The target is the bacterial ribosome-binding ATPase YchF.

Target sequence: MLGLISFLTAGEPEVRAWTIRRGTHAVDAAGAIHSDIRRGFIRAETVSYDHFREAGNMAKAKEKGWVRLEGKDYVVQDGDMLLFRFNV

Starting nanobody, numbered sequentially along the chain: QVQLQESGGGLVQPGGSLTLSCAASGYTFSTRTMGWFRQAPGKENEGVAAIFLDGSRTTYADSVKGRFTISRDNAKDTVYLRMNSLKPEDTAIYYCASTNYFFGLGDSYDYWGQGTQVTVSS

In silico complex, binder last:
């Protein structure tokens, strides 16, 4: 709350939450998971919290056209579901 | 060109063990997440296990937890699936696969092997 937000990563079988500061860019959010993901960052496939909750899972969000391709400078929003693509 | 080649399949009795191997070539193995998938007769393809590029994270389908172990040897460009306590329902063609997404058993794998048959029968 005090300047902190969470983003989610979707991996079957589990979704995991990650805490970052408000205003964090997607590339730096990737680094909270692992430095190699920051270093090799290509894109964050992103679904807003509200769209993910309505869709129920990533596959449904994709069918609805709610998955966005966001670059390294995207400012992560609270509750965003992110799937990082990277190459190192 | 990318190549993933599975080996180690075969016929085994219930309760037995097998270790599958997948040899990778044509890309930098240590930079990609690896997974094992299987398809049983008349069923959809399902994720079995996945391992992150440096081995630091693994995940398993609930149906194999405690029985199967995924591992990788980045010096040999090989991923393994050690399968213990095998059951008839583990009978399937097993495929290794590779992705450059962070982790999971989802549909983001883009490099696939040809498969190796595992048959569990008395």
């Amino acid at each position: 709350m005090l300047g902190l937000i969470s983003f989610l990563t979707a991996g079957e079988p589990e979704v995991r939450a990650w805490t970052i500061r408000r205003g964090t860019h997607a590339v730096d959010a990737a680094g909270a998971i692992h430095s190699d993901i920051r270093r090799g960052f290509i894109r964050a496939e992103t679904v807003s919290y509200d769209h993910f909750r309505e869709a129920g899972n990533m596959a449904k969000a994709k069918e609805k056209g709610w998955v966005r391709l966001e670059g390294k400078d995207y400012v992560v929003q609270d509750g965003d579901m992110l799937l990082f693509r990277f190459n190192v | 060109q990318v190549q993933l080649q599975e080996s180690g399949g075969g016929l085994v009795q219930p309760g037995g063990s097998l270790t599958l191997s997948c040899a990778a070539s044509g890309y930098t193995f240590s930079t990609r997440t690896m997974g094992w998938f299987r398809q049983a007769p008349g069923k959809e393809n399902e994720g079995v296990a996945a391992i992150f590029l440096d081995g630091s994270r693994t995940t398993y389908a609930d149906s194999v937890k405690g029985r199967f172990t995924i591992s990788r040897d980045n010096a040999k460009d090989t991923v393994y699936l050690r399968m213990n306590s095998l059951k008839p329902e583990d009978t399937a063609i097993y495929y290794c696969a590779s992705t450059n997404y962070f982790f999971g058993l989802g549909d983001s794998y883009d490099y696939w092997g040809q498969g190796t048959q595992v048959t569990v029968s008395s």

All structures and outcomes here are computed rather than measured, with each design judged at its predicted interface.

## Candidate 1

What do Phe52→Arg in the binder's CDR2 and Tyr101→Leu and Leu105→Val in CDR3 do together?

Prediction: They are expected to reduce affinity sharply. Phe52 lies against target His34, Ile37 and Phe86, while Tyr101 hydrogen-bonds to target Glu45 and covers Leu83, Phe84 and Arg85. The variant cannot be placed reliably, perhaps because both aromatic rings are gone.

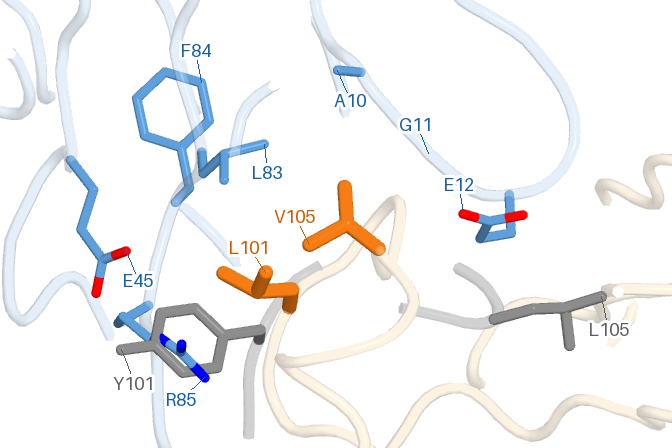
Tyr101→Leu and Leu105→Val, with old side chains gray, new ones orange and target residues, including Glu12, Glu45 and Leu83, blue. The close-ups each come from a single predicted structure, whose polar contacts are dashed; the text follows the consensus of the predictions, so the two can differ.

## Candidate 2

How does Asn100→Gly in CDR3 fare?

Prediction: The modelled interaction gets much weaker. Asn100 rests against target Arg85, hydrogen-bonds to it and pairs backbones with target Phe86. Glycine cannot supply the side-chain contacts, and in this setting the binding position becomes uncertain.

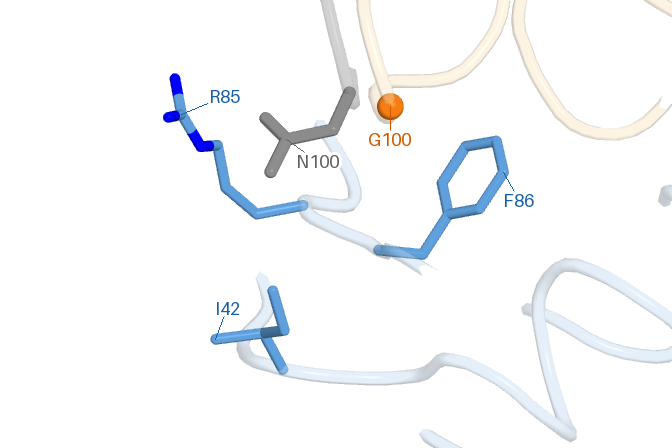
Asn100→Gly beside target Ile42, Arg85 and Phe86.

## Candidate 3

What follows from Thr31→Arg in CDR1, Leu53→His in CDR2 and Ser108→Gly in CDR3?

Prediction: The combination is predicted to be very damaging. Thr31 meets target Val88 and Leu53 meets target Phe86, whereas Ser108 only grazes the target. No dependable pose emerges; charged or polar replacements may suit those nonpolar partners poorly.

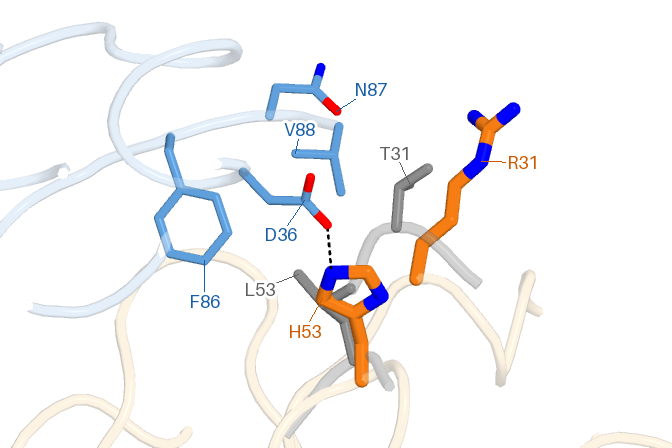
Leu53→His and Thr31→Arg near target Phe86 and Val88.

## Candidate 4

What happens with Phe52→Leu alone?

Prediction: A large drop in affinity is expected, and the pose is unresolved. Leucine remains hydrophobic, so the site formed by target His34, Ile37 and Phe86 probably needs the size or flat face of a ring.

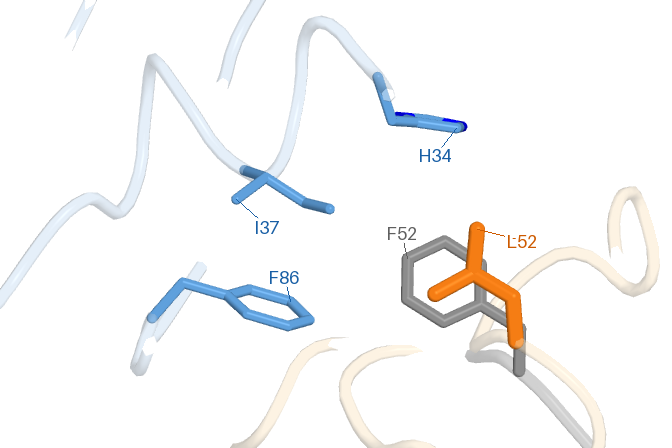
Phe52→Leu beside target His34, Ile37 and Phe86.

## Candidate 5

How does CDR3 respond to Asn100→Arg, Phe102→Asp and Leu105→Val?

Prediction: The modelled interaction weakens, with no trustworthy placement. Arginine would bring positive charge toward target Arg85, and aspartate would put a charge where Phe102 touches target Ile33 and Ile37. Either could be responsible.

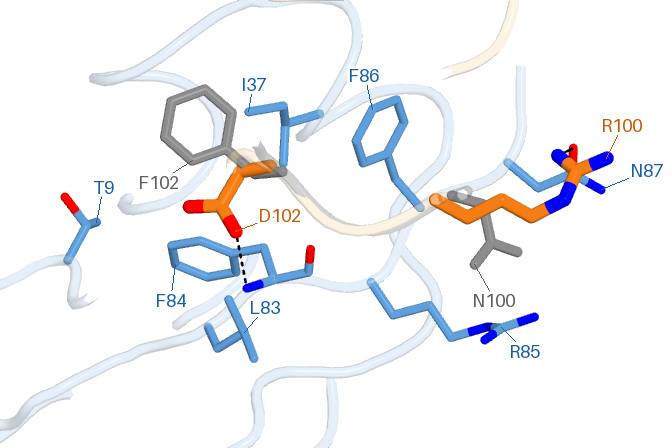
Phe102→Asp and Asn100→Arg near target Ile37, Phe84 and Arg85.

## Candidate 6

What is the effect of Tyr101→Phe?

Prediction: It is expected to reduce affinity greatly. Only the hydroxyl is removed, yet the pose becomes unreliable. This suggests that the hydrogen bond to target Glu45 matters beyond the ring's packing.

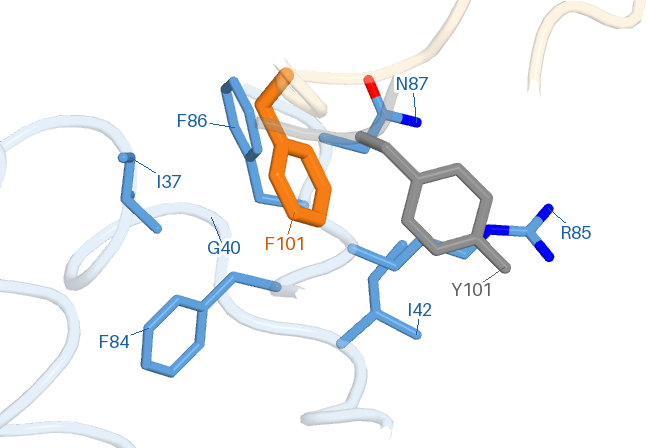
Tyr101→Phe, laid onto the earlier design's pose, near target Phe84, Arg85 and Phe86.

## Candidate 7

What does Thr31→Ser do by itself?

Prediction: It is predicted to be damaging, and leaves the binding position in doubt. Serine lacks threonine's methyl group, which plausibly supports the contact with target Val88.

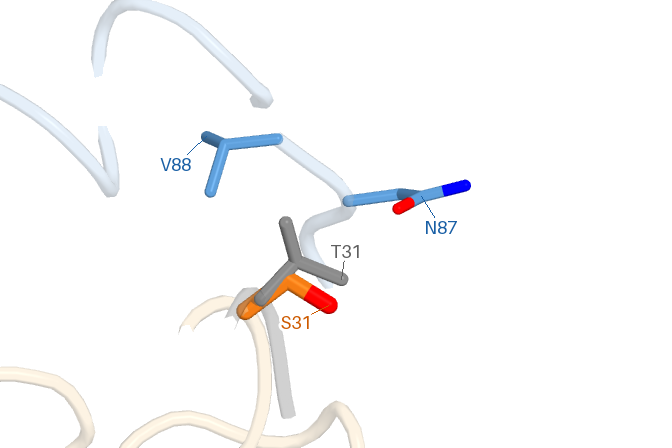
Thr31→Ser beside target Asn87 and Val88.

## Candidate 8

What if Thr31→Ser comes with Gly104→Ile and Asp107→Gly in CDR3?

Prediction: The modelled interaction becomes far weaker, without a settled pose. Gly104 only brushes target Gly11, and Asp107 has no lasting partner. Beyond trimming Thr31, these substitutions may crowd or reshape the loop.

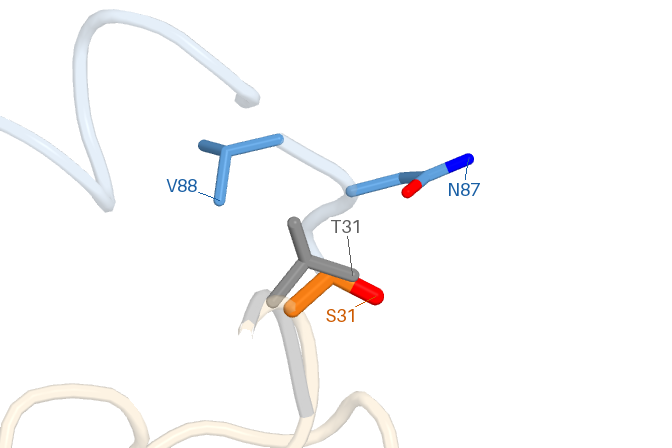
Thr31→Ser with target Asn87 and Val88.

## Candidate 9

How does Asp54→Arg in CDR2 turn out?

Prediction: It is predicted to be severely damaging. Asp54 sits near the like charge of target Asp36 but also hydrogen-bonds to target His34. Arginine yields no reliable pose, so its length or the loss of that bond may outweigh any charge benefit.

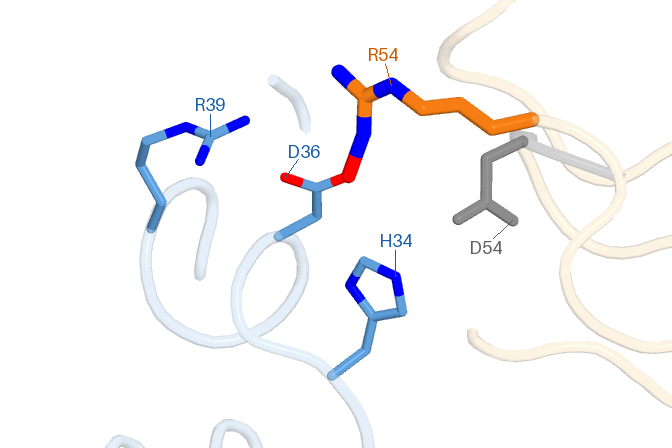
Asp54→Arg near target His34, Asp36 and Arg39.

## Candidate 10

What comes of Arg32→Tyr in CDR1 with Asn100→Gly and Gly106→Glu in CDR3?

Prediction: The set is expected to enhance affinity, and it becomes the working design. Gly100 gives up target Arg85 but keeps the backbone bond to Phe86. Position 32 has no steady contact before or after, and Glu106 lies near the like charge of target Glu12.

Elsewhere, binder Phe37 gains contact with target Glu12, while binder Thr59 meets target Pro13 and hydrogen-bonds to Glu14. Since Asn100→Gly was unfavorable alone, its effect appears to depend on its companions, perhaps through a shift in how the loops sit.

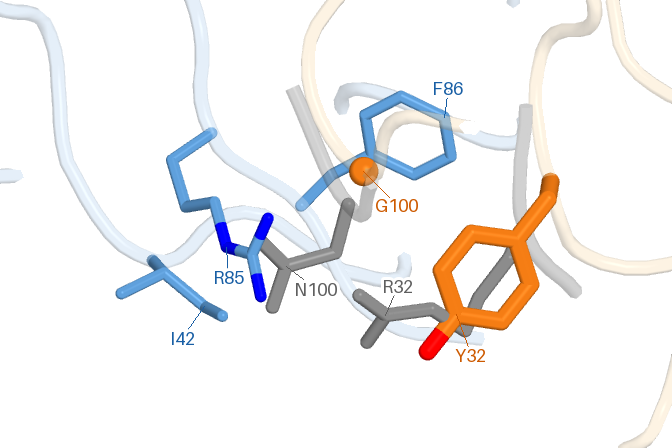
Asn100→Gly and Arg32→Tyr with target Ile42, Arg85 and Phe86.

## Candidate 11

How do Leu53→Val, Glu106→Thr and Asp107→Asn affect the working design?

Prediction: Affinity is expected to fall steeply, and the placement is uncertain. Asp107 now forms a salt bridge with target Lys62, which neutral asparagine cannot make, and valine has less reach toward target Phe86. These costs may exceed any relief from removing Glu106's charge.

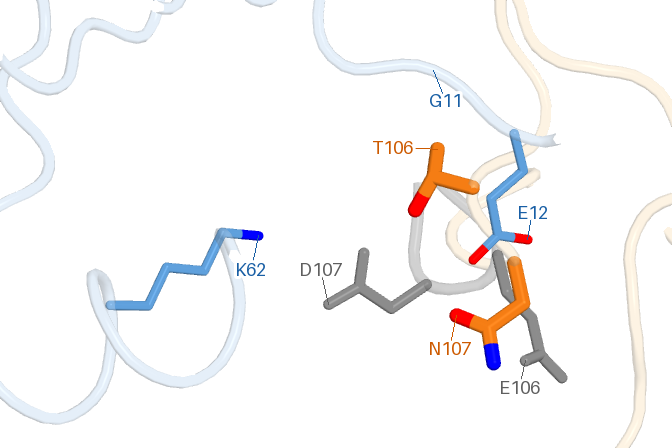
Glu106→Thr and Asp107→Asn, laid onto the earlier design's pose, near target Glu12 and Lys62.

## Candidate 12

What about Leu53→Ser, Asp54→Met and Gly100→Ser?

Prediction: The modelled interaction gets much weaker. Serine offers target Phe86 little nonpolar surface at position 53, and methionine is a poor substitute for Asp54's hydrogen bond to target His34. With the pose unresolved, Ser100's share is unknown.

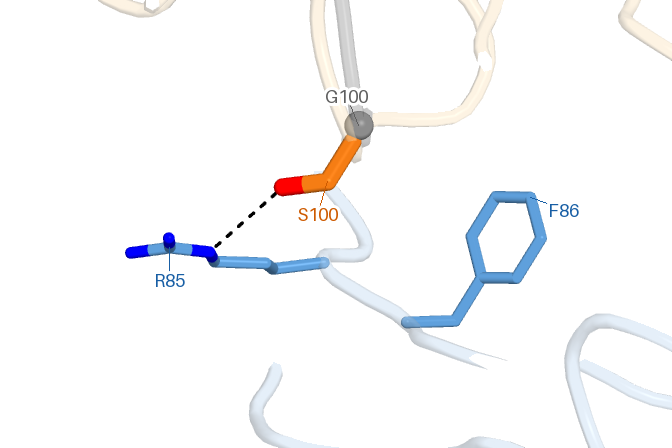
Gly100→Ser beside target Arg85 and Phe86.

## Candidate 13

What do Phe102→Tyr, Gly104→Pro and Leu105→Tyr do in CDR3?

Prediction: They are predicted to be advantageous, and all three enter the working design. Tyr102 retains the current contacts with target Thr9, Trp18, Ile33 and Ile37, and the backbone bond to Phe84. Pro104 keeps a backbone bond to target Glu12 and adds contact with Leu83. Tyr105 stays against target Ala10, Gly11 and Met58, exchanging Leu83 for Glu12.

Binder Phe37, Ala61 and Lys65 lose their contacts with target Glu12, Pro13 and Glu14, respectively. Proline may stiffen the loop usefully, but no single substitution can be credited.

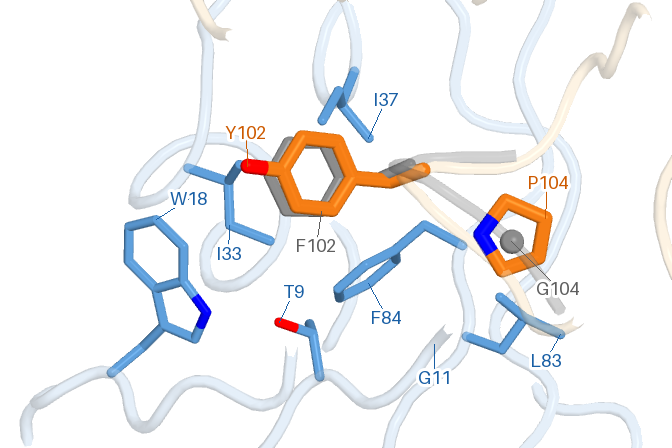
Phe102→Tyr and Gly104→Pro among target Thr9, Trp18, Ile33, Ile37 and Leu83.

## Candidate 14

Where do Tyr102→Phe, Pro104→Leu and Tyr105→His lead?

Prediction: They are expected to reduce affinity substantially, with no clear pose. Phenylalanine fitted position 102 in earlier designs, so suspicion falls more on losing proline's rigidity or on placing a smaller, polar ring by target Ala10 and Met58.

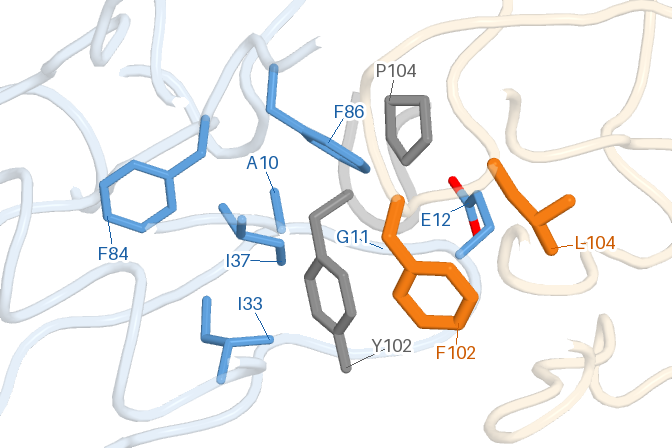
Tyr102→Phe and Pro104→Leu near target Glu12, Ile33, Ile37 and Phe84.

## Candidate 15

What does Thr33→Gly in the binder's CDR1 change?

Prediction: The modelled interaction gets stronger, and the substitution is carried forward. Neither residue touches the target steadily, so contacts do not explain the gain. Glycine might give neighboring loops room to settle.

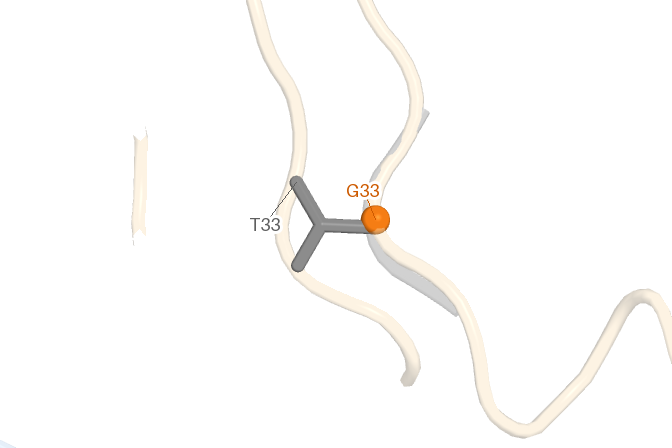
Thr33→Gly, with no target residue close enough to be drawn.

## Candidate 16

How do Thr31→Ser, Arg57→Asn in CDR2 and Asp107→Gly fare together?

Prediction: They are predicted to be damaging. Ser31 only skims target Val88, and Gly107 loses the salt bridge to target Lys62. Arg57, though near target Arg16, lies against target Ile33 and hydrogen-bonds to its backbone; the shorter asparagine scarcely reaches either residue. Binder Tyr105 also shifts from target Ala10 and Gly11 to Ala59 and Leu83. Several small losses probably add up.

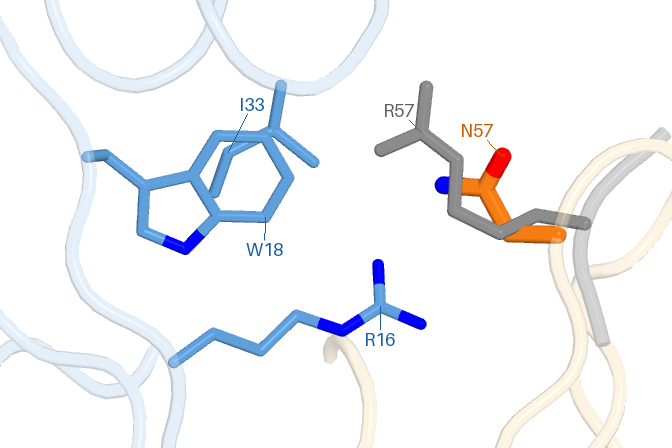
Arg57→Asn near target Arg16, Trp18 and Ile33.

## Candidate 17

What results from Arg57→Phe, Tyr102→Leu and Tyr105→Leu?

Prediction: A large loss of affinity is expected. Phe57 touches target Ile33 and His34 but loses the hydrogen bond to Ile33's backbone. Leu102 holds target Ile33 and Phe84 while giving up Thr9, Ile37 and a hydrogen bond that Tyr102 now makes to Glu14. Leu105 retains only target Met58. Fewer polar links and less packing likely both contribute.

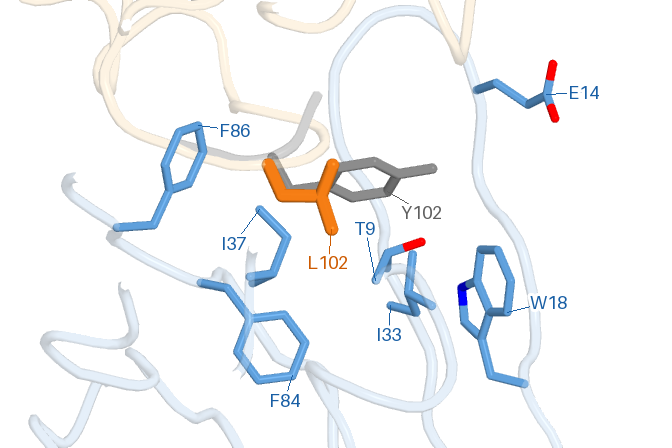
Tyr102→Leu among target Thr9, Glu14, Ile33, Ile37 and Phe84.

## What the predictions favor

The best design is candidate 15, with a confidently modelled interface and much stronger predicted binding than the start. It carries Arg32→Tyr, Thr33→Gly, Asn100→Gly, Phe102→Tyr, Gly104→Pro, Leu105→Tyr and Gly106→Glu.

Final sequence: QVQLQESGGGLVQPGGSLTLSCAASGYTFSTYGMGWFRQAPGKENEGVAAIFLDGSRTTYADSVKGRFTISRDNAKDTVYLRMNSLKPEDTAIYYCASTGYYFPYEDSYDYWGQGTQVTVSS

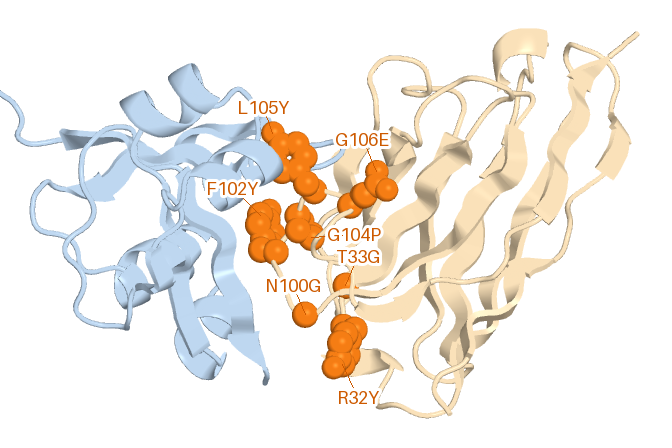
The final complex, with the target pale blue, the binder pale orange and side chains that differ from the start as orange spheres.

The predictions favor a CDR3 whose backbone pairs with target Phe86, Phe84 and Glu12 through positions 100, 102 and 104. Position 101 calls for tyrosine, which hydrogen-bonds to target Arg43 and Glu45. An aromatic ring at 102 suits target Ile33 and Ile37, and Pro104 and Tyr105 are favored as part of the same set. Binder Asp107 and Asp110 supply negative charges for target Lys62 and Arg85.

Outside CDR3, the models prefer binder Phe52 and Leu53 against target Phe86, Thr31 against target Val88, Arg57 reaching the backbone of target Ile33, and glycine at binder position 33.

They argue against shrinking these contacting side chains, removing Tyr101's hydroxyl or putting charges against the nonpolar patches. Nearby like charges are not sufficient reason for a substitution: binder Asp54, Arg57 and Glu106 all have them, yet every candidate replacing one is predicted to bind less well.